The target is a FAS1 domain-containing protein from the bacterium Gemmata, and the sequence used here may be a single domain of it. The site is a largely helical surface, with a nonpolar middle bordered by charged side chains.

Target sequence: MRSSQFTAGVLVALLALAFPARTADTGTIYDTLTARDGHTVLAVAAKEAAEVAALKGTTQYTLFAPLDSAFKKLDDTTIGEIATKKDVVQRLLRSHLVAGRYTVADLKKPDSKELKTVHGNVLKVEDTKDGLLVGGVKIVTADIVCSNGVIHTTDSTLPLPKE

Starting design, a 64-residue minibinder: DVEDYSSVEILIIILFQILAEKTGAKEEAEKLFEELLNNGASPEEIAEKLMEFLRERKKEQEKQ

Structure prediction before any mutation:
Amino acid sequence: MRSSQFTAGVLVALLALAFPARTADTGTIYDTLTARDGHTVLAVAAKEAAEVAALKGTTQYTLFAPLDSAFKKLDDTTIGEIATKKDVVQRLLRSHLVAGRYTVADLKKPDSKELKTVHGNVLKVEDTKDGLLVGGVKIVTADIVCSNGVIHTTDSTLPLPKE
Amino acid sequence: DVEDYSSVEILIIILFQILAEKTGAKEEAEKLFEELLNNGASPEEIAEKLMEFLRERKKEQEKQ
């Protein structure tokens, strides 16, 4: 007995197995932030700042994400303000977030020398021999792809706007 | 026990644990946080007391 429908069914099943995981690894910025080690401060700050919905949405963002160790470099007064003042937490998160998707290749283009954050302050982009600087801070791990943008990690916090 | 705390309380714990590691006072800061929380201190009061504690600890280490 010859049946092409049995052969076609097996081929479809094999193709499904061949490509099952390609889209399963890409989460939102928020999903990626919580899944990676070393970003607990920023993930909780996003929740306190009421920004989780934005970071899980469909609007494209670039997040400059300080590692938890980056917060060790802040003075005690600044830590206390971040810990207890919601407006300071919101400024922290929004000053690290840029609308649009900016990979390292995008950041090196001449028309990307300055980035306006969601807070409204400006980050200077400098392509130096020692690496790419954003807001005067070196990127540690670049081009972490998310479904709604990209994350670049840093070993220092970006300048915190006073207002 | 993280699910038992508000986001602001978690932020306080994490940030001051990070700072306390520099002074070797992580366990003492955690104990002070728990004591203040159990006594009904507000998040602002907790942060003030933890900041004062870590500042005094830093001064003591600088004198050694």

The binder initially meets the target through helix 1. Its Ile10, Leu11, Ile12, Leu15 and Leu19 cover a patch formed by target Val41, Val44, Ala45, Ile79, Ile82 and Ala83. At one end, binder Ser7 hydrogen bonds to target Glu48, and at the other, binder Ile18, Glu21 and Lys22 gather around target Lys72.

All structures and effects here are computational: a prediction, not an experiment, decides each verdict. Every mutant carries one or more swaps in the binder and is compared with the parent sequence, meaning the best design up to that point.

What happens with Met51→Gln, in helix 3?

Result: The swap is predicted to be neutral, so the parent sequence stays. Methionine only grazes target Asp76 and Gly80, while the glutamine amide donates a hydrogen bond to the Asp76 backbone. At the edge of an interface, such a bond may do little more than replace one made with water.

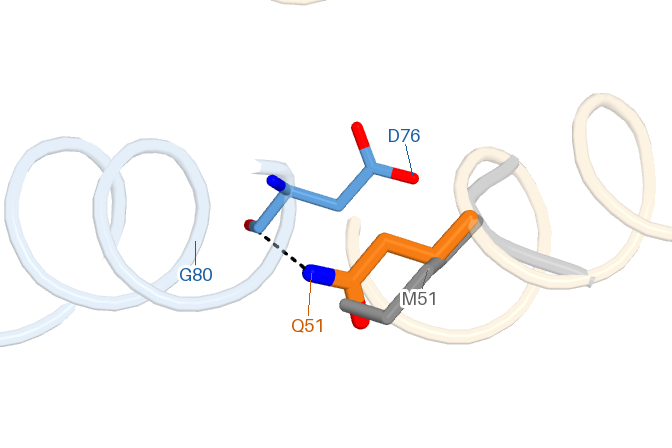
Met51→Gln beside target Asp76 and Gly80, with the old side chain in gray, the new one in orange and target residues in blue. Here and below, any dashes link polar atoms that lie close in one sampled model; the text counts only contacts that most of the models share.

How does a mutant with Phe16→Tyr and Leu19→Gly, both in helix 1, fare?

Result: The calculation disfavors it. In the parent sequence, Phe16 brushes target Gly80 and Ala83, and Leu19 rests on target Ile79. The mutant cannot be placed reliably on the target. Glycine removes a nonpolar side chain and tends to loosen a helix, which makes it a plausible cause, but the added tyrosine hydroxyl could also contribute.

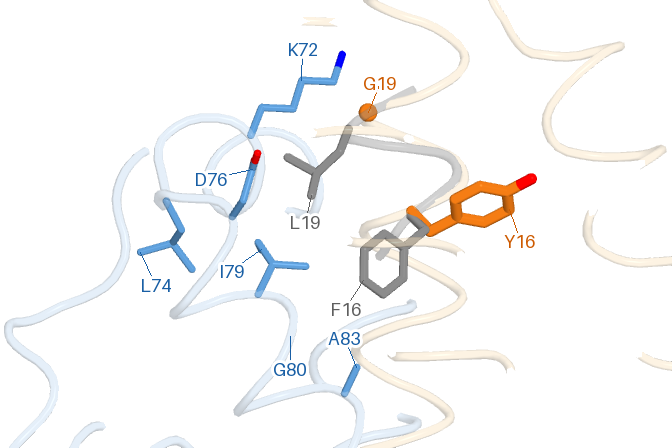
Phe16→Tyr and Leu19→Gly laid onto the parent pose, near target Asp76, Ile79, Gly80 and Ala83.

What does Ile14→Leu do in helix 1?

Result: It is predicted to be beneficial, and the mutant becomes the parent sequence. Isoleucine only skims target Thr40, Val41 and Val44, whereas leucine settles against them. The backbone of binder Val8 also gains a hydrogen bond to target Glu48. Leucine branches one carbon farther from the backbone than isoleucine, which probably puts its bulk where this surface can meet it.

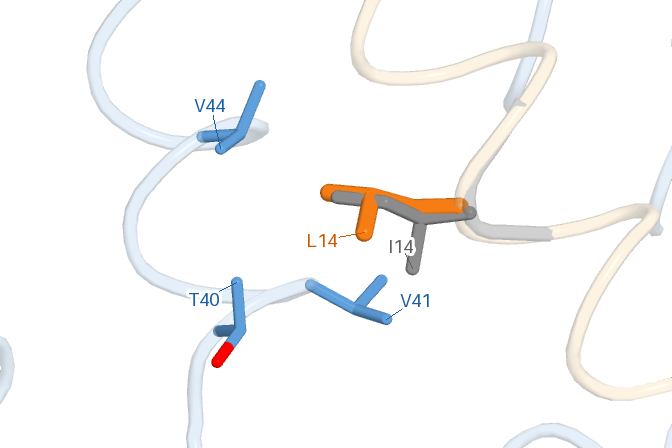
Ile14→Leu with target Thr40, Val41 and Val44.

What follows from pairing Leu11→Ala with Leu19→Glu in helix 1?

Result: The pair is predicted to be strongly deleterious. Leu11 normally lies against target Val44, Ala45, Glu48, Ile82 and Ala83, and Leu19 against target Ile79. With both replaced, no trustworthy binding arrangement emerges. Alanine would leave much of the central patch uncovered, and glutamate would bring a negative charge beside Ile79 and the acidic target Asp76. Either could account for the loss.

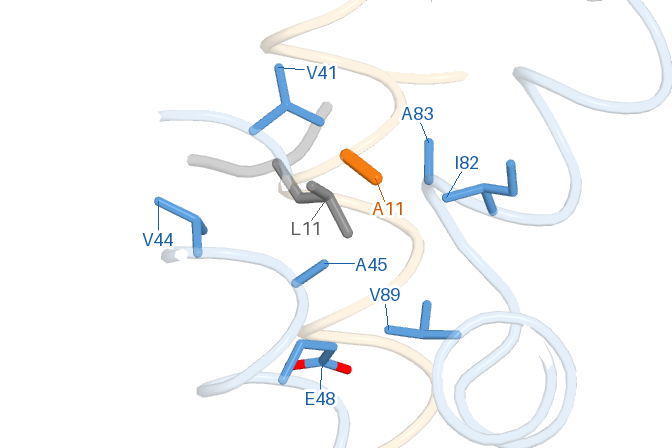
Leu11→Ala laid onto the parent pose, among target Val44, Ala45, Glu48, Ile82 and Ala83.

What is the effect of Pro43→Leu, in helix 3?

Result: This swap is disfavored by the calculation. Proline makes only a glancing contact with target Thr84, and leucine makes no lasting one. So small a change explains little. Proline often suits the first turn of a helix, so the cost may lie in the binder's own structure.

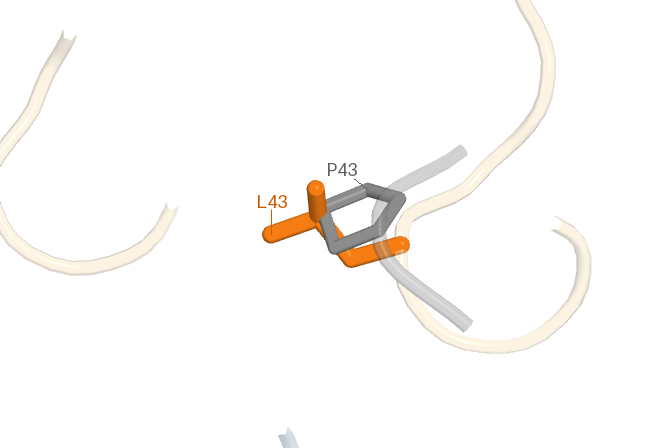
Pro43→Leu, with no target residue close enough to be drawn.

How does the design respond to Lys22→Arg, late in helix 1?

Result: The calculation strongly favors it, and Arg22 joins the parent sequence. Lysine leans on target Lys72 and hydrogen bonds to its backbone. Arginine keeps that bond, adds one to the backbone of target Leu74 and forms a salt bridge with target Asp76. Binder Ile18 now reaches target Ile79, although binder Glu21 gives up its salt bridge to Lys72. The broad guanidinium group of arginine donates hydrogen bonds in several directions at once, which likely suits this cluster of backbone carbonyls beside an acid.

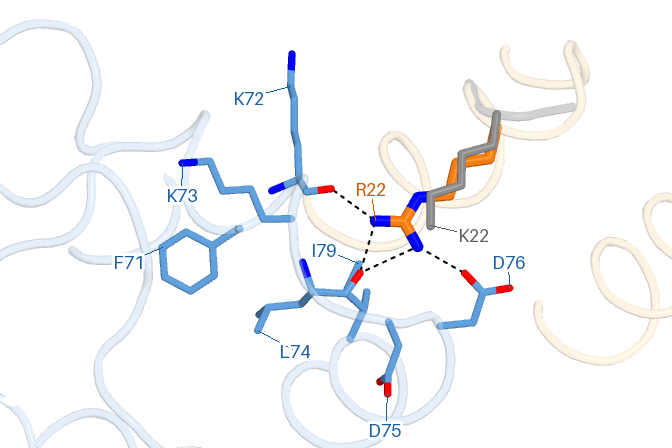
Lys22→Arg, with the old binder laid onto the new pose, beside target Lys72, Leu74 and Asp76.

What about Met51→Ile, in helix 3?

Result: Isoleucine is predicted to be deleterious here. Methionine lightly touches target Gly80, while isoleucine presses against target Thr84, so a firmer contact accompanies a poorer outcome. Since glutamine is tolerated, this position may prefer a flexible chain to one that branches next to the backbone.

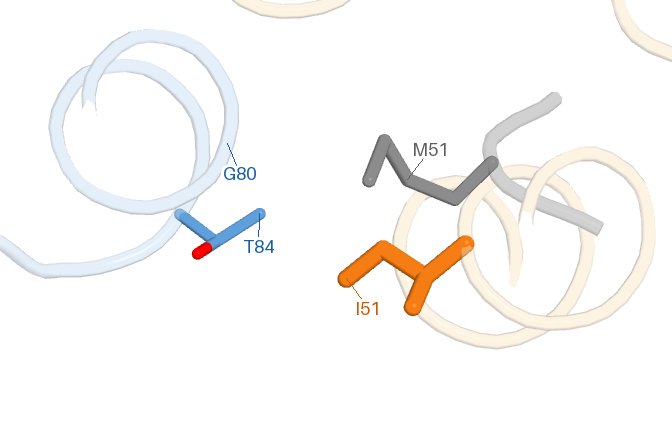
Met51→Ile near target Gly80 and Thr84.

How does Leu19→Met, in helix 1, compare?

Result: The calculation is indifferent, and Leu19 is retained. Both side chains lie against target Asp76 and Ile79. They are nonpolar and similar in volume, so they presumably cover this spot equally well.

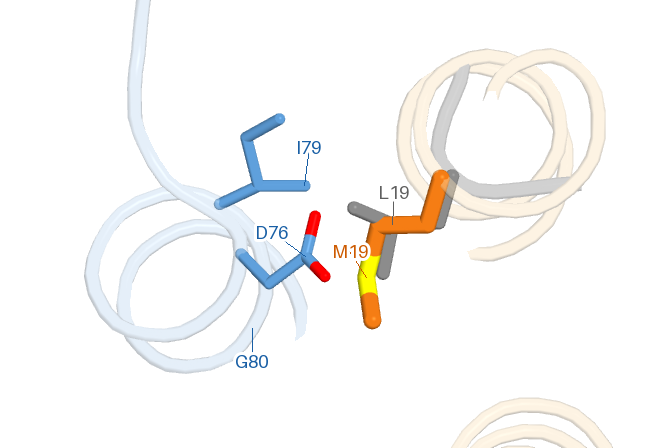
Leu19→Met with target Asp76, Ile79 and Gly80.

What comes of Leu15→Phe, in the middle of helix 1?

Result: It is heavily disfavored by the calculation. Leucine sits among target Val41, Ile79, Ile82 and Ala83. Phenylalanine keeps those neighbors and also reaches target Phe71, but binder Val8 loses its contact with target Glu48, and binder Leu14 comes away from target Thr40. The rigid ring may fill the pocket at the price of disturbing the rest of the helix.

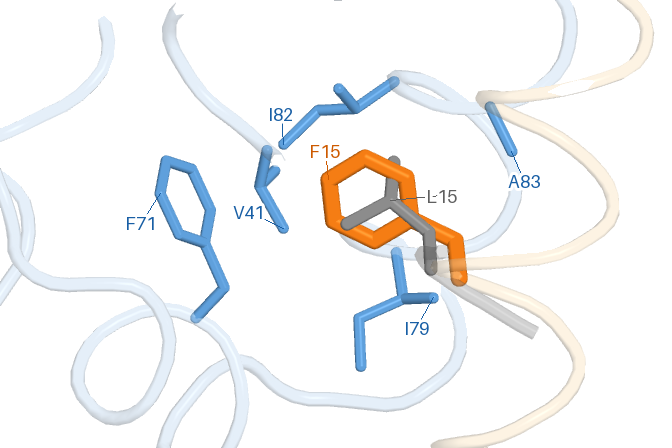
Leu15→Phe among target Val41, Phe71, Ile79, Ile82 and Ala83.

What does the calculation make of Leu19→Phe, one turn farther along?

Result: It disfavors the swap. Leucine touches target Asp76 and Ile79, whereas the ring touches only Asp76. Binder Leu15 loses Ile79 too, and a new contact between binder Met51 and target Gly80 does not compensate. Being nonpolar is apparently not enough at position 19, where the side chain also needs a shape that fits against Ile79.

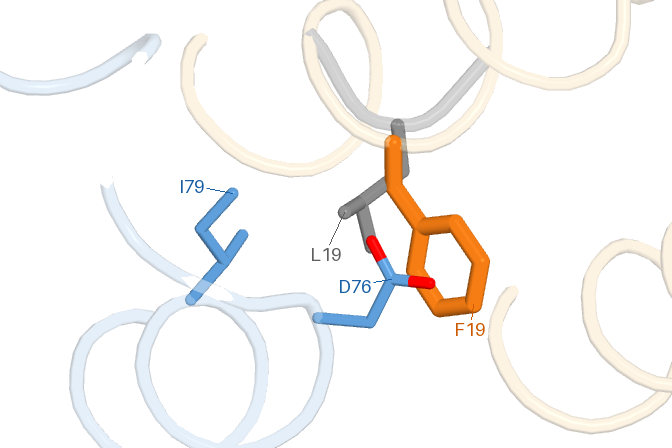
Leu19→Phe next to target Asp76 and Ile79.

What happens when Tyr5→Arg, in the loop before helix 1, is combined with Glu21→Arg, within that helix?

Result: The predicted effect is strongly deleterious. Tyr5 and Glu21 make only faint contacts, with target Val10 and Lys72 respectively, and neither arginine finds a steady partner. Binder Ser7 also stops leaning on target Lys47. Added positive charge near these target lysines could be unfavorable, but the contacts alone do not explain so large a drop or show which swap causes it.

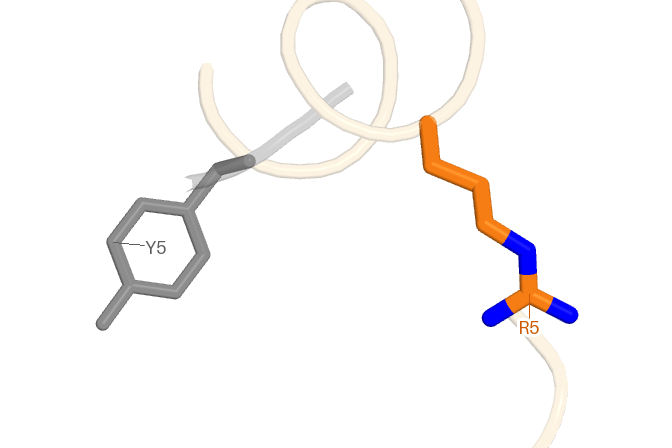
Tyr5→Arg, with the old binder laid onto the new pose and no target residue near enough to be drawn.

How does Ala47→Asn, in helix 3, turn out?

Result: The calculation disfavors it by a wide margin. Both residues sit against target Thr84, but with asparagine, binder Leu14 loses target Val44 and binder Leu15 loses target Val41. Asparagine is larger, more polar and less suited to a helix than alanine, so it may upset the seating of the binder and pull helix 1 away from the valines.

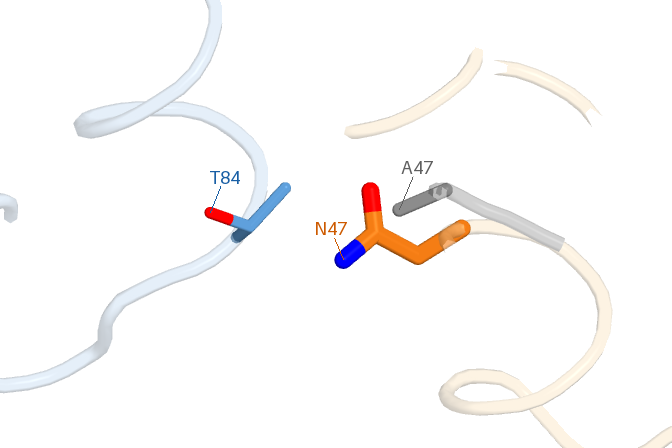
Ala47→Asn against target Thr84.

What do Val8→Arg and Leu19→His do together in helix 1?

Result: They are predicted to be highly deleterious. Like valine, Arg8 contacts target Glu48, and it also lies along target Thr84 and hydrogen bonds to its backbone. His19 keeps leucine's contact with target Ile79, trades Asp76 for Lys72 and bonds to the backbone of target Phe71. Binder Glu21 regains its salt bridge to Lys72.

Against these gains, binder Phe16 leaves target Ala83, binder Ile18 leaves target Ile79, and binder Lys58 loses its salt bridge to target Asp76. The new polar contacts seem a poor exchange for the old fit, though neither swap can be blamed alone.

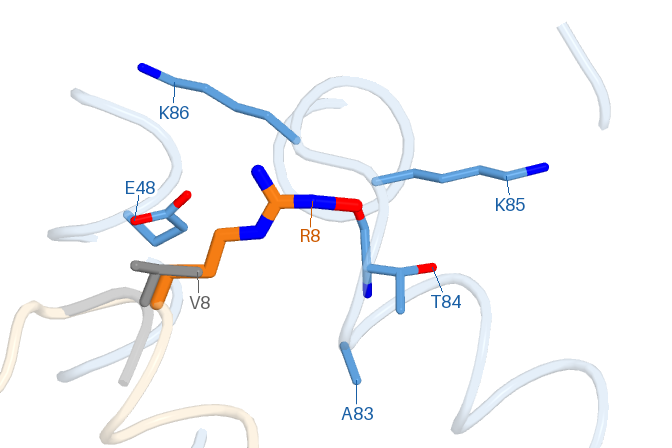
Val8→Arg near target Glu48, Ala83 and Thr84.

Where does Leu15→Val, in helix 1, leave the design?

Result: Valine is strongly disfavored by the calculation. It retains leucine's contacts with target Ile79 and Ala83 but falls short of Val41 and Ile82. Binder Leu11 also loses target Val44, while binder Met51 picks up target Gly80. The shorter side chain probably leaves the pocket underfilled.

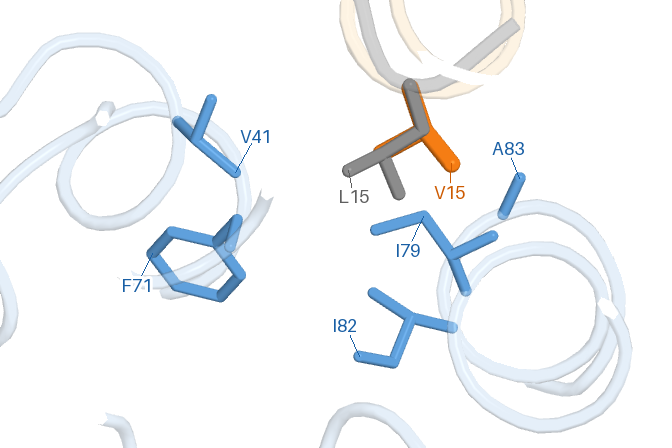
Leu15→Val with target Val41, Phe71, Ile79, Ile82 and Ala83.

How do Ile10→Ala and Leu15→Met fare as a pair in helix 1?

Result: The pair is predicted to be beneficial, and both swaps enter the parent sequence. Ala10 keeps isoleucine's contact with target Val44 but drops the one with the target's Leu14. Met15 preserves all of leucine's pocket contacts and extends to target Phe71. The binder shifts, so that its Leu11 exchanges target Ala45 for Ile82 and its Ala47 leaves target Thr84.

Phenylalanine also reaches Phe71, so that contact alone cannot be the explanation. Methionine may succeed because it bends to fit, or the smaller Ala10 may let the helix settle differently.

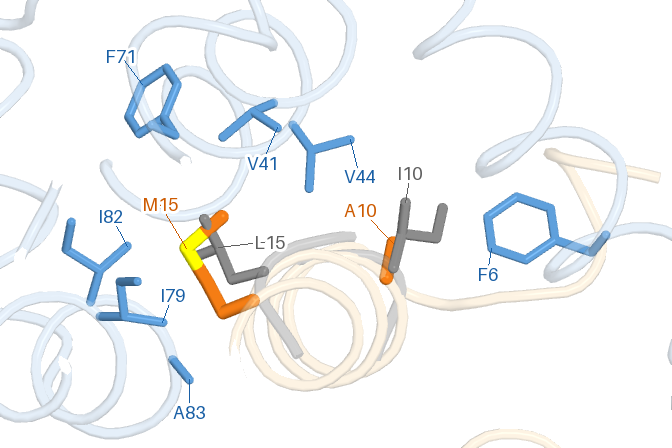
Ile10→Ala and Leu15→Met with target Val41, Val44, Phe71, Ile79, Ile82 and Ala83.

What is the outcome of Leu11→Tyr, in helix 1?

Result: A large deleterious effect is predicted. Leucine now nestles among target Val44, Glu48, Ile82 and Val89. Tyrosine loses Val89, adds Ala45 and Ala83, and hydrogen bonds to the Ile82 backbone. The binder moves, bringing its Phe16 onto target Thr84, but its Ser7 loses the hydrogen bond and packing with target Glu48, and its Met15 no longer reaches target Phe71. The ring appears too bulky to fit without displacing the helix.

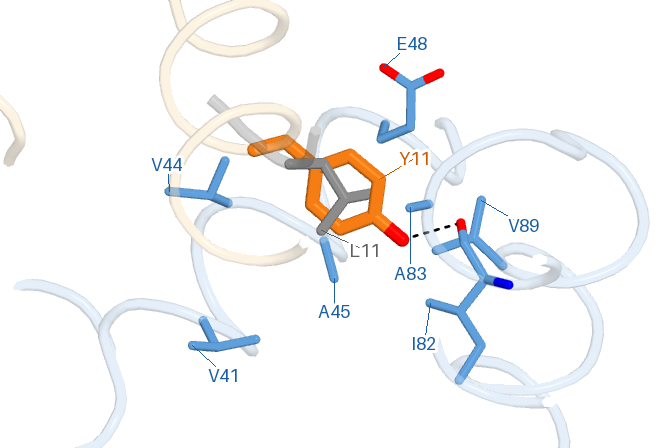
Leu11→Tyr among target Val44, Ala45, Glu48, Ile82, Ala83 and Val89.

What happens with Tyr5→Met, in the leading loop, alongside Met15→Phe, in helix 1?

Result: This mutant is disfavored by the calculation. Neither residue at position 5 holds a steady contact with the target. Phe15 has the same neighbors as methionine, namely target Val41, Phe71, Ile79, Ile82 and Ala83. However, binder Leu11 slips from target Ile82 to Ala45, and binder Phe16 meets target Thr84. Because phenylalanine at 15 also fares poorly as a single swap, the ring is the likelier cause, although Met5 is not ruled out.

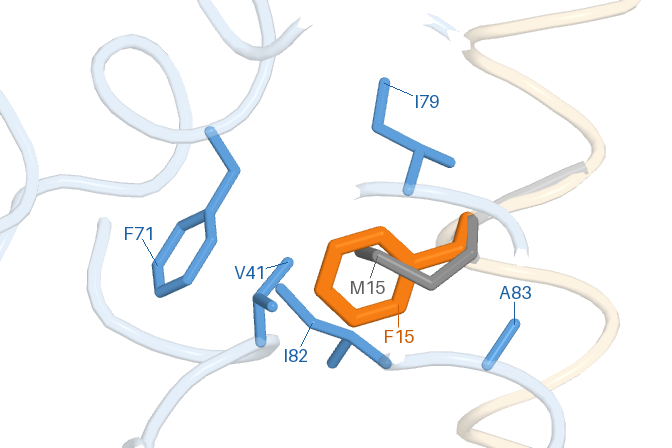
Met15→Phe among target Val41, Phe71, Ile79, Ile82 and Ala83.

What is the effect of Thr23→Val, in helix 1, together with Leu54→Ile, in helix 3?

Result: The calculation favors this mutant, which becomes the parent sequence. Neither position has a persistent contact with the target before or after the swaps, yet the binder's placement changes. Altered packing within the binder might present helix 1 differently, but the contacts do not explain the gain or assign it to either swap.

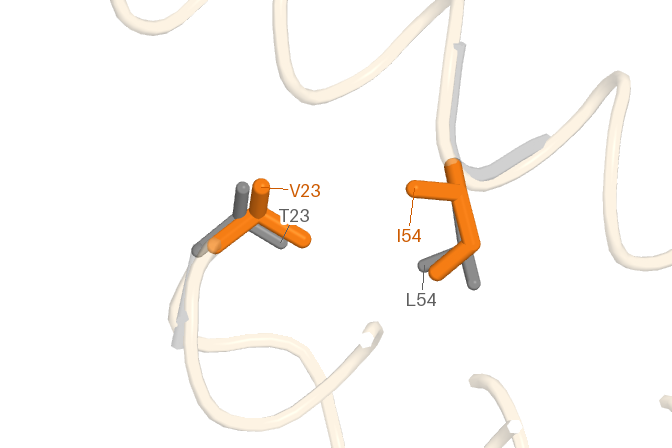
Thr23→Val and Leu54→Ile, with no target residue close enough to be drawn.

This last mutant is the best design overall. It carries Ile10→Ala, Ile14→Leu, Leu15→Met, Lys22→Arg, Thr23→Val and Leu54→Ile. Its interface is modelled with confidence, and the calculation strongly favors it over the starting design.

Final sequence: DVEDYSSVEALIILMFQILAERVGAKEEAEKLFEELLNNGASPEEIAEKLMEFIRERKKEQEKQ

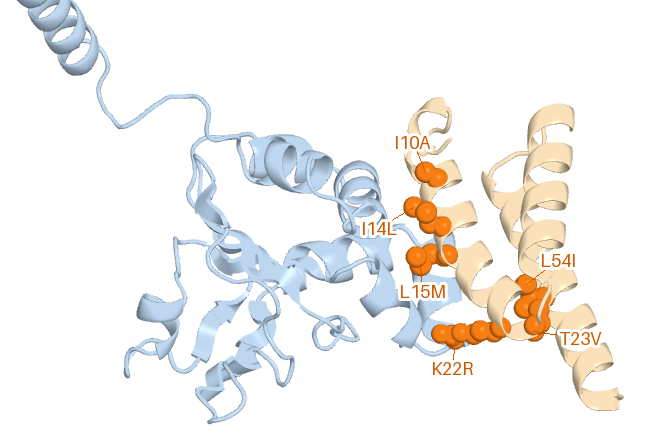
The whole final complex, with the target in pale blue, the binder in pale orange and the side chains that differ from the start as orange spheres.

For this target, the predictions favor a helix with a nonpolar face of medium-sized side chains. Binder position 11 suits leucine, against target Val44, Ile82 and Val89, and position 14 suits leucine, against target Thr40, Val41 and Val44. At 15, methionine, tested together with alanine at 10, fills the pocket lined by target Val41, Phe71, Ile79, Ile82 and Ala83. Leucine or methionine at 19 covers target Ile79, supported by binder Ile18, while binder Phe16 rests on target Ala83.

Polar contacts secure the ends of this face in the model. Binder Ser7 hydrogen bonds to target Glu48. Arginine at 22, the most strongly favored single swap, engages the backbone of target Lys72 and Leu74 and pairs with target Asp76, as does binder Lys58.

The predictions argue against tyrosine at 11, phenylalanine at 15 or 19, and valine at 15. Alanine at 11 and glycine, glutamate or histidine at 19 are also suspect, though each appears only in a double mutant. In helix 3, Pro43 and Ala47 are best kept and isoleucine at 51 avoided. Throughout, an added contact tends not to help the prediction when it disturbs the fit of helix 1 on the nonpolar patch.